The target is the ArsR/SmtB family transcription factor from Bacillales, a sequence that may be only one domain of the protein.

Target sequence: MAAELRRSLIEEDIVGMAQMFKALSDPNRMKIAYLLQQKEELCVCDVALILDSSVATASHHLRLLKQMDITKSRKEGKNVFYSLKDHHIHTLITMTLEHQKEKNCHE

Starting minibinder: SSHREVAAVMAAYLAFIRIAERGPSPEDYDRIMRLLADILREELGDPETARRVLRRALELASPELGGESARRIAEAIRRAFSSS

Structure prediction before any mutation:
């Protein structure tokens, strides 16, 4: 009974991994993740400006990342602000950014 | 391209953390790794790349997982990519 619930939740996490991989495979969404690691929090308008995209496009990317539990949001007046979901994601992106810097130096 | 491999490492890292928090049995880890390996083989097109992604994700996750979980995942990766 408890083991069956645990296995079901684990299978949802595996499906979630596949969805997260696809969400992060988009270069613009990866760039957003890096921006949020560096700036800690951005509104949708700031993301749109930095990506040179429409607000609608930036909002779409941010919502997909939120669905995958990569980001979280809060409202402040008319603005919606996004940040990385938790410390695991922040640590992961920091580590991945460091490795990318090393690869760029050699390539 | 290269960002797809980075995305896969990130996704696998997070999966390891979330799955370990659920307290899987040794049998669960083997099933998990076979499923993750199958997904990554299909998406990355190459078994060696899939293994490298899982090993790299484990390397990054190991400090947060604790020794027992890290050992179980390492063994499960090995078994998922072993020839019979």

The structures and the binding outcomes described here are all computed, and only experiments could confirm them.

The first mutant is R18V+L35D+E64A. In terms of binding, it is predicted to be a large step backward from the starting design, which remains the reference. In that design, R18 on helix 1 sits loosely near the target's D13 and M20, L35 on helix 2 packs against target I14, and E64 on helix 3 hydrogen-bonds to target H88. The mutant's modelled complex is too uncertain for its new contacts to be read. A likely contributor is L35D, which sets a charge against a greasy isoleucine, but the three swaps are not separated.

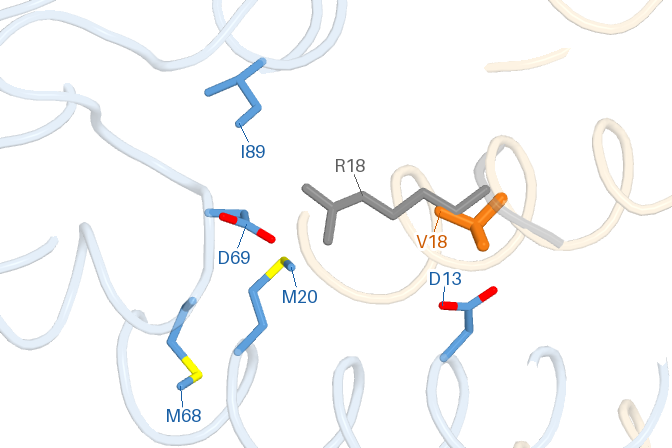
Close-up of R18V, with the mutant laid onto the earlier design's pose: old side chain gray, new one orange, and target residues D13, M20, M68, D69 and I89 blue. These views use one predicted model apiece and draw its polar contacts as dashes; the text follows the consensus of the predictions, so the two can differ.

L14M+E43F+R56F, compared with the best design so far, is predicted to reduce affinity for the target, and by a wide margin. None of it is kept. L14, on helix 1, normally fills a space between target M20, I89 and L92; E43 on helix 2 lies along target F21; R56 on helix 3 both packs on and hydrogen-bonds to target H99. The model does not settle on a docked arrangement for this mutant. R56F removes a polar partner for H99, which may hurt, though its share of the loss is unknown.

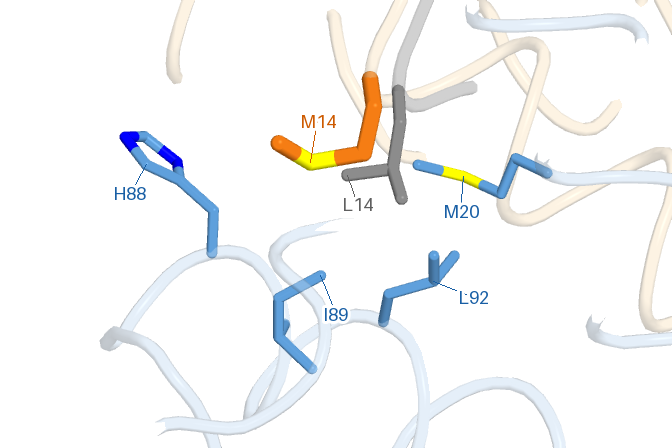
Close-up of L14M beside target residues M20, H88, I89 and L92.

Mutant V6L+R18K; target binding is predicted to be preserved, at about the same level. With no gain to justify them, the swaps are not carried forward. Both positions are on helix 1. L6 keeps the contacts V6 had with target M30 and T96, and K18 now packs on target D13, which R18 only approached. Each swap conserves the character of the side chain, greasy for greasy and positive for positive, which probably explains the small effect.

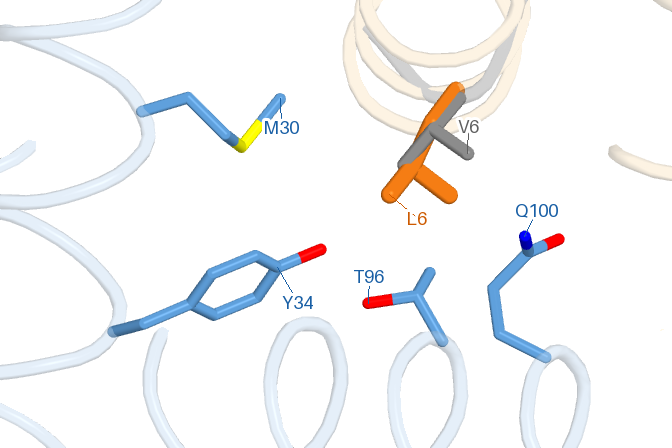
Close-up of V6L beside target residues M30, Y34, T96 and Q100.

It seems that S25N+L60V, when placed in the best design so far, is unfavorable to binding, according to the prediction, and the design stays unchanged. Binder residue S25, in the loop after helix 1, is only marginally near target R6, and N25 is no closer. On helix 3, V60 keeps L60's contact with target M95 and adds one with L92. The losses lie elsewhere: M10 leaves target T96, I19 leaves I10, and the backbone of G23 gives up its hydrogen bond to R6. The local contacts do not explain why.

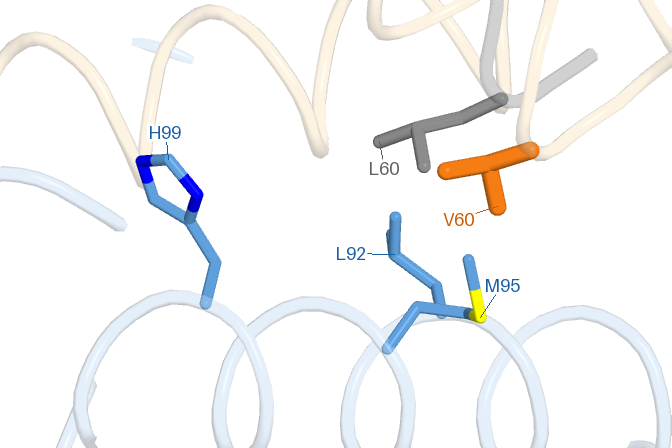
Close-up of L60V beside target residues L92, M95 and H99.

In terms of binding, I19Y+E64H is predicted to be a step backward from the best design so far, so neither swap is retained. At the end of helix 1 nearest the loop, Y19 still packs on target I10, as I19 did. On helix 3, H64 loses the hydrogen bond that E64 makes to target H88 and sits loosely near T91 and M95. R22 also loses its contact with I10, and the G23 backbone its hydrogen bond to R6. The bulkier tyrosine may crowd this corner, but the histidine swap came with it.

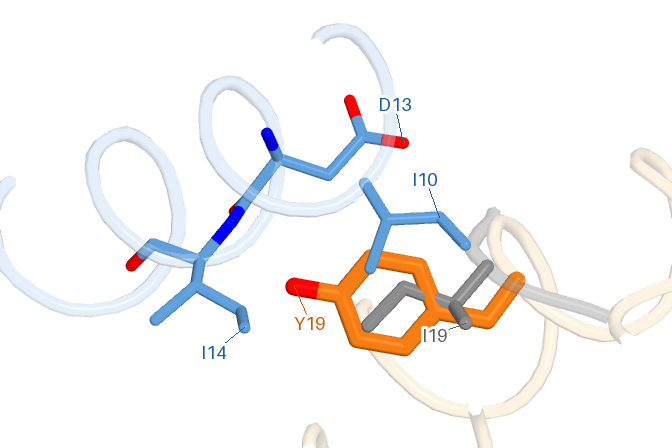
Close-up of I19Y beside target residues I10, D13 and I14.

L14H+I32L+E43K, compared with the best design so far, is predicted to reduce affinity for the target, and the previous residues stay. On helix 1, H14 holds on to target M20 but loses I89 and L92, both of which L14 touches. On helix 2, L32 keeps the contacts of I32 with target I10 and I14, and K43 still lies on F21. The clearest local change is at position 14, where a polar ring probably suits a greasy pocket less well than leucine does.

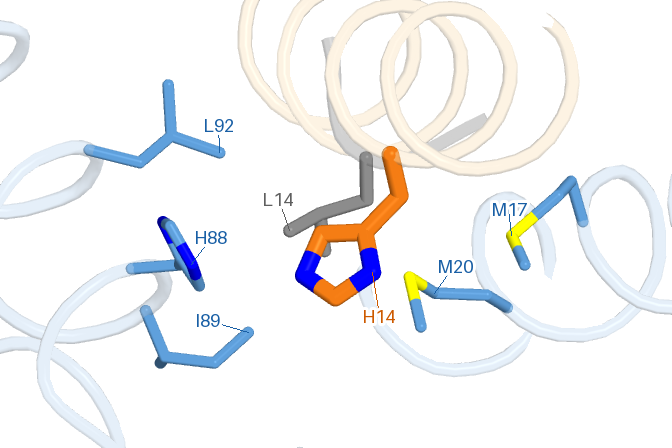
Close-up of L14H beside target residues M17, M20, H88, I89 and L92.

Mutant A11I+Y13N; target binding is predicted to be greatly diminished, and both swaps are dropped. A11 is a small residue on helix 1, close against target M17, M20 and F21. Y13, two positions along, lays its ring on target L92. No dependable complex emerges from the model, so the new contacts are unknown. Isoleucine may be too large for the space beside A11, while asparagine offers L92 much less greasy surface than tyrosine; either could contribute.

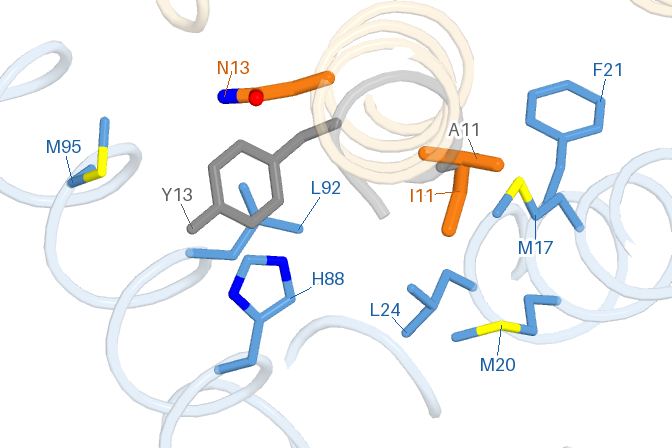
Close-up of A11I and Y13N beside target residues M17, M20, F21, L24, H88, L92 and M95.

It seems that A11Q+A12R+L14F, when placed in the best design so far, is strongly unfavorable to binding in the predictions, and it is set aside. All three positions are on helix 1. A11 packs on target M17, M20 and F21; A12 comes only marginally close to M17; L14 reaches M20, I89 and L92. The modelled pose is again unreliable. Two small alanines become long polar side chains at once, which probably disturbs a close helix contact. The trial says little about phenylalanine at position 14 by itself.

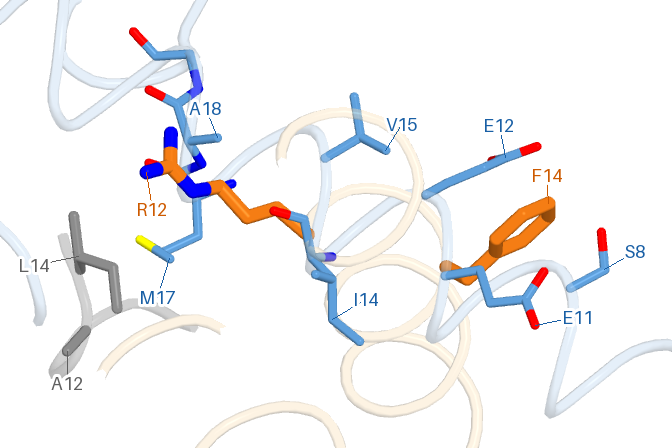
Close-up of A12R and L14F, with the mutant laid onto the earlier design's pose, beside target residues S8, E11, E12, I14, V15, M17, A18 and Q19.

In terms of binding, A8V+I19T+R56M is predicted to be a large step backward from the best design so far, which is left as it was. A8 on helix 1 touches target F21, I19 packs on I10, and R56 on helix 3 packs on and hydrogen-bonds to H99. What replaces these contacts cannot be told from so uncertain a model. Methionine cannot hydrogen-bond to H99 as arginine does, and threonine is less greasy than isoleucine beside I10, but the damage cannot be divided among the three.

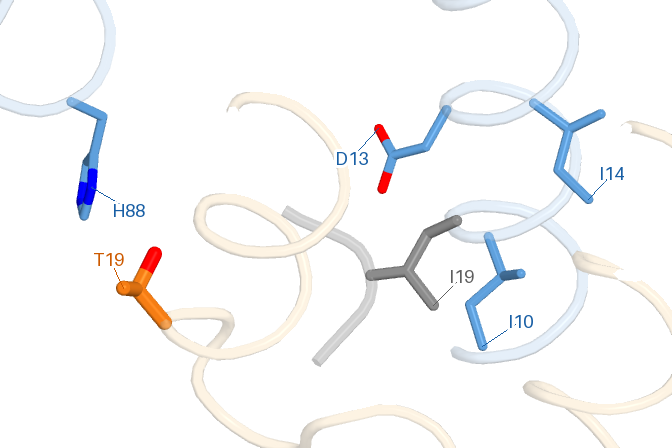
Close-up of I19T, with the mutant laid onto the earlier design's pose, beside target residues I10, D13, I14 and H88.

A7M+R22K+P24A, compared with the best design so far, is predicted to reduce affinity for the target by a large amount, so all three swaps are discarded. A7 on helix 1 nestles against target F21 and L24. R22, at the end of the same helix, packs on R6, L9 and I10 and forms a salt bridge with D13. P24, in the loop, is only marginally near R6 and I10. The model finds no trustworthy docking. Lysine preserves the positive charge, so the extra bulk of methionine at position 7 is a plausible culprit, though not an isolated one.

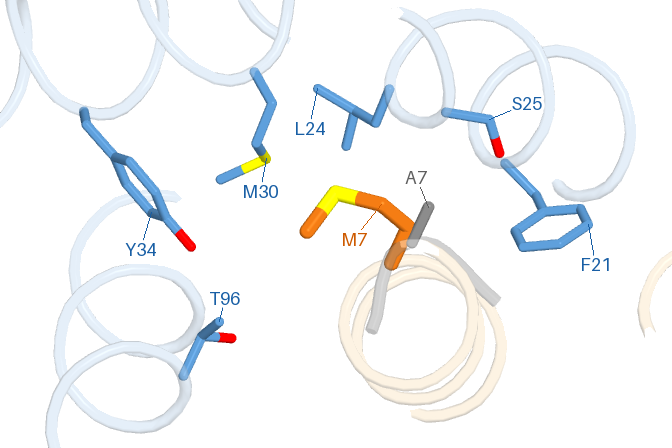
Close-up of A7M beside target residues F21, L24, S25, M30, Y34 and T96.

Mutant R22N+L35M+R56Q; target binding is predicted to be diminished, and the earlier side chains remain. On helix 1, N22 hydrogen-bonds to target D13 but loses the salt bridge and the packing on R6, L9 and I10. M35 still packs on I14 from helix 2, and Q56 on helix 3 keeps a hydrogen bond to H99 without the packing. M10 and I19 also lose contacts, with T96 and I10. The short, uncharged asparagine probably gives up the most.

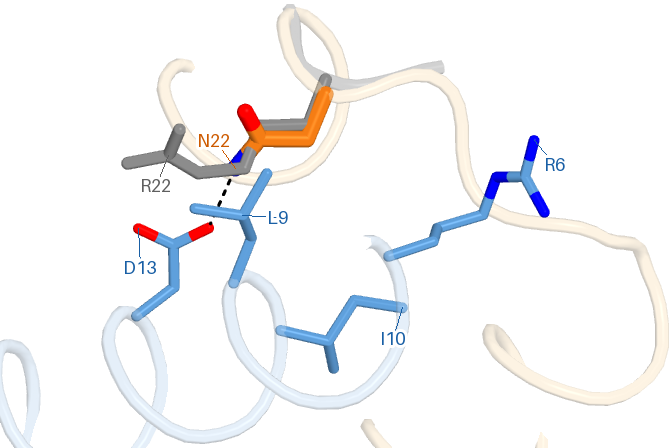
Close-up of R22N beside target residues R6, L9, I10 and D13.

It seems that Y13Q+I17T+D28H, when placed in the best design so far, is unfavorable to binding, again as a prediction, and the design does not change. Q13 on helix 1 still packs on target L92 and gains a hydrogen bond to T96. Position 17 has no steady target contact before or after. On helix 2, H28 packs on I10 but loses D28's salt bridge with R6. L60 picks up T96, while H3, at the start of helix 1, lets go of S25 and P27. Losing the negative charge opposite R6 is one likely cost.

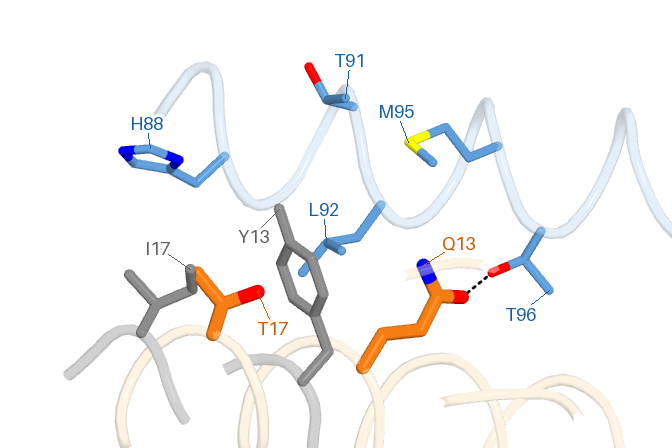
Close-up of Y13Q and I17T beside target residues H88, T91, L92, M95 and T96.

In terms of binding, R22H+L36M is predicted to be an improvement over the best design so far, and both swaps are carried forward. On helix 1, H22 keeps its packing on target L9 and I10 and trades the salt bridge with D13 for a hydrogen bond, while contact with R6 goes. On helix 2, M36 packs on I14 and M17, just as L36 did. Its neighbors gain: I39 reaches I14 and L40 reaches M17, though V6 leaves T96. The flexible methionine may let helix 2 settle more closely, but the two swaps are not separated.

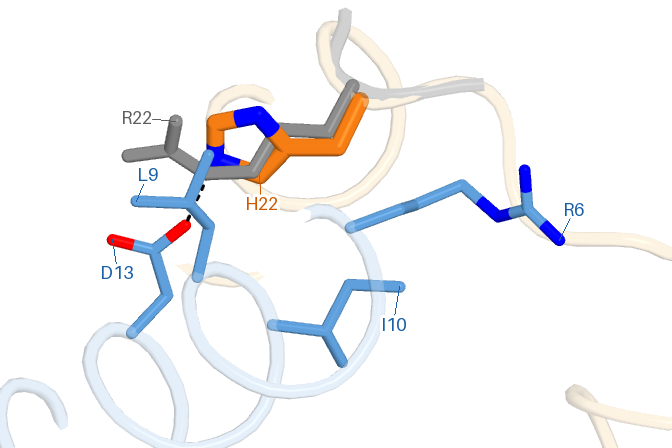
Close-up of R22H beside target residues R6, L9, I10 and D13.

A7S+A12M+L40I, compared with the best design so far, is predicted to reduce affinity for the target sharply, and H22 and M36 stay in an otherwise unaltered design. A7 packs on target F21 and L24, A12 only skirts M17, and L40 on helix 2 packs on M17. The mutant's complex is not modelled with any confidence. Serine is nearly as small as alanine but polar, a poor match for F21 and L24, and methionine adds bulk at position 12; which matters more is unknown.

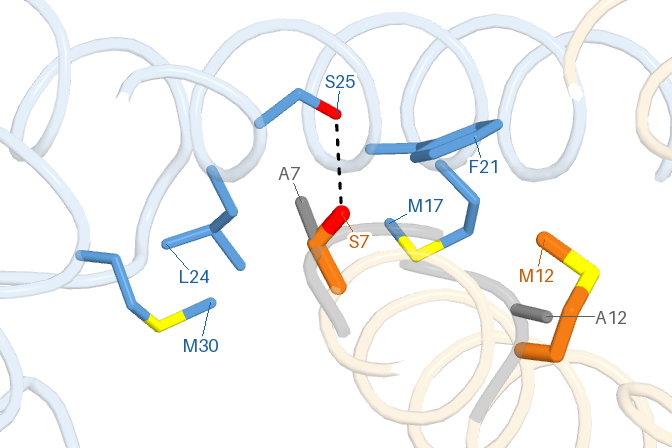
Close-up of A7S and A12M beside target residues M17, F21, L24, S25 and M30.

Mutant M36L+L40F+L60R; target binding is predicted to be greatly diminished, and M36 is kept. On helix 2, L36 has only a loose hold on target I14 and M17, while F40 stays on M17 and adds F21. I39 loses I14, M17 and A18 altogether. On helix 3, R60 still packs on M95. L14 gains H88, and D28 regains a salt bridge with R6. The weakened helix 2 packing fits the result, perhaps because the large phenylalanine shifts the helix, although the contacts hardly account for so big a drop.

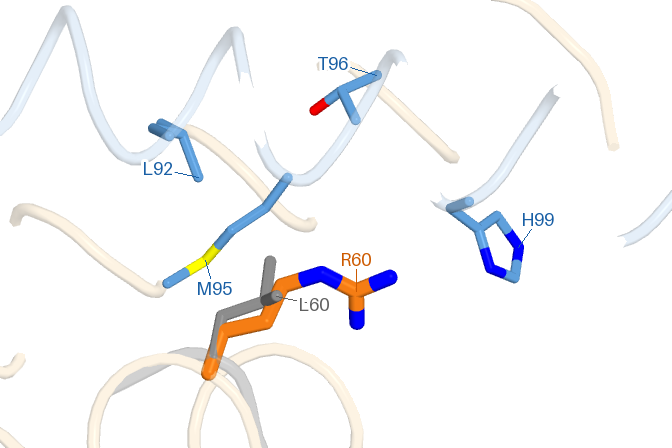
Close-up of L60R beside target residues L92, M95, T96 and H99.

It seems that H22D+I32L+E64L, when placed in the best design so far, is predicted to be unfavorable to binding, and H22 stays. D22 brings a negative charge close to target D13, where H22 had a hydrogen bond and packed on L9 and I10. L32 keeps the contacts of I32 with I10 and I14, and L64 packs on H88, which E64 only grazes in this design. V6 regains T96, but I19 loses I10, I39 loses I14, and E43 loses a salt bridge with target K22. Repulsion between the two acids is the simplest partial explanation.

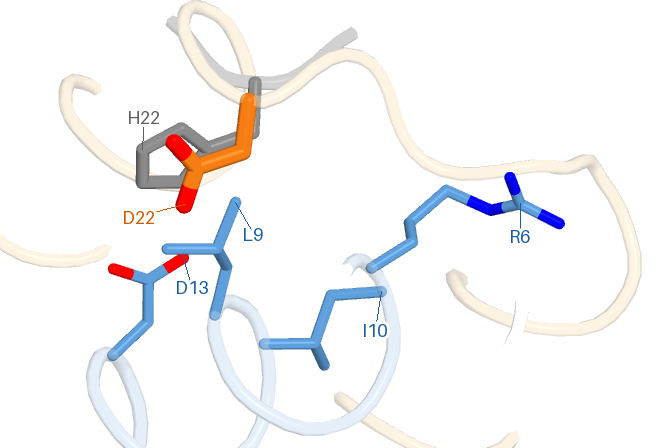
Close-up of H22D beside target residues R6, L9, I10 and D13.

In terms of binding, L14F+H22R+D28E is predicted to be an improvement over the best design so far, and all three swaps are adopted. F14 keeps every contact L14 had, with target M20, I89 and L92. R22, the starting residue, returns with its salt bridge to D13 and its packing on R6, L9 and I10. On helix 2, E28 pairs with R6, where D28 had paired with the neighboring R7. I39 loses I14 and A18. Opposite charges now meet at two places and a broad aromatic ring fills a greasy one, a combination that probably helps as a whole.

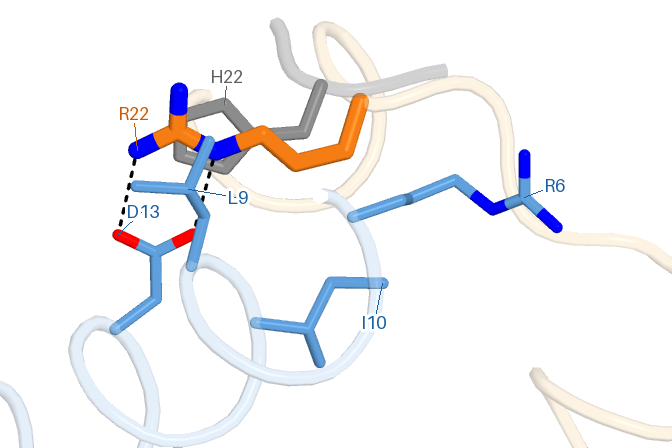
Close-up of H22R beside target residues R6, L9, I10 and D13.

V6A+V53A+E64H, compared with the best design so far, is predicted to enhance affinity for the target, so these swaps join the design. On helix 1, A6 only grazes target M30 and Y34, where V6 packed on M30. Position 53, on helix 3, has no steady target contact with either residue. H64 packs on H88, which E64 merely neared. Elsewhere H3 gains M30, A7 gains S25, and Y13 gains a hydrogen bond to H88. The smaller alanine may let helix 1 sit closer, but no swap is tested alone.

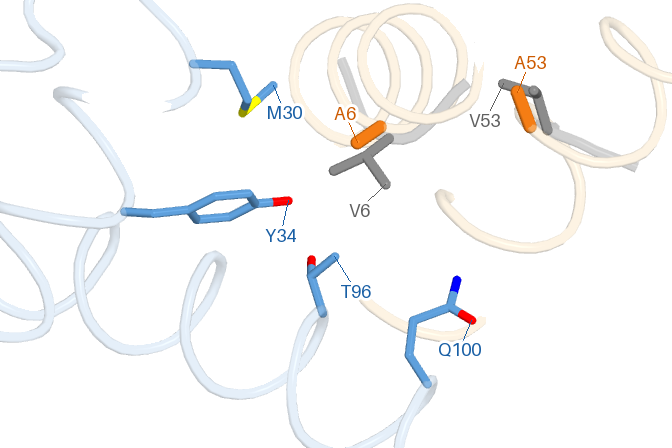
Close-up of V6A and V53A beside target residues M30, Y34, T96 and Q100.

Mutant Y13K+R22E+E28D; target binding is predicted to be greatly diminished, and none of the three enters the design. K13 still packs on target L92 but loses Y13's packing on H88 and its hydrogen bond there. E22 stays on L9 and I10, yet it sets a negative charge near D13 in place of a salt bridge. D28 pairs with R7 instead of R6. I19 gains I10 and the G23 backbone bonds to R6, while H3 loses M30, P24 loses I10 and H64 loses H88. The reversed charge at position 22 is probably a major part of the loss.

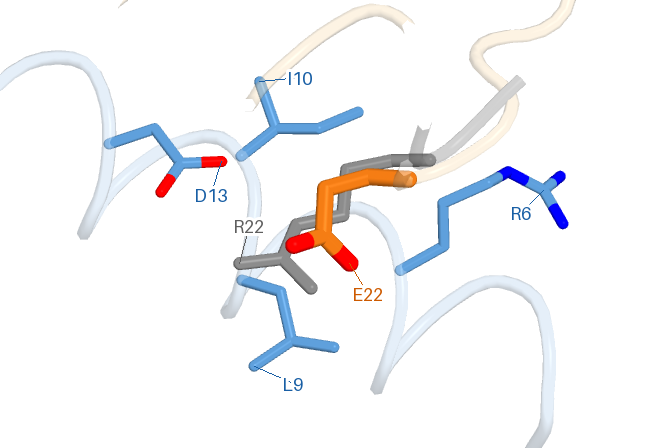
Close-up of R22E beside target residues R6, L9, I10 and D13.

The best design overall is therefore the one carrying V6A+L14F+D28E+L36M+V53A+E64H relative to the start, with R22 back in place. It is predicted to bind far better than the starting design, and its modelled interface is confident.

Final design: SSHREAAAVMAAYFAFIRIAERGPSPEEYDRIMRLMADILREELGDPETARRALRRALELASPHLGGESARRIAEAIRRAFSSS

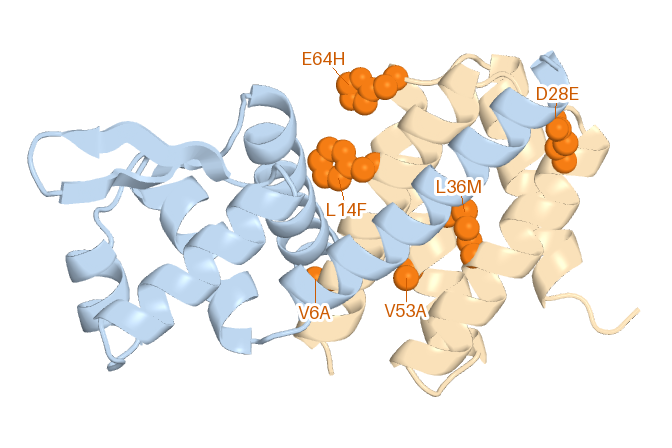
The whole final complex, with the target pale blue, the binder pale orange, and the side chains that differ from the start shown as orange spheres.

Taken together, the predictions favor a binder whose first helix lies close against the target, with small residues where space is tight. A7, A8 and A11 meet target F21, L24, M17 and M20, and every larger or more polar replacement tried there comes with a large loss, always in company. Position 14 wants a greasy side chain for M20, I89 and L92: phenylalanine is in the best design, though it also appears in one failed combination. Y13 serves L92 and H88, and no substitute for it is kept.

At position 22 the target's D13 calls for a partner that is positive or can hydrogen-bond, ideally one long enough to pack on R6, L9 and I10 too. Arginine does all of this, and histidine is tolerated; both acids tried there fall in losing mutants, so negative charge is best avoided. Position 28 needs the opposite, an acid facing R6 or R7, with glutamate in the best design. On helix 2, greasy residues at 32, 35, 36, 39 and 40 cover I10, I14 and M17, and methionine at 36 looks suitable. On helix 3, arginine at 56 and leucine at 60 are the safest choices near H99 and M95. Histidine at 64 can pack on H88, but it falls in both a losing and a winning combination, so its value remains uncertain.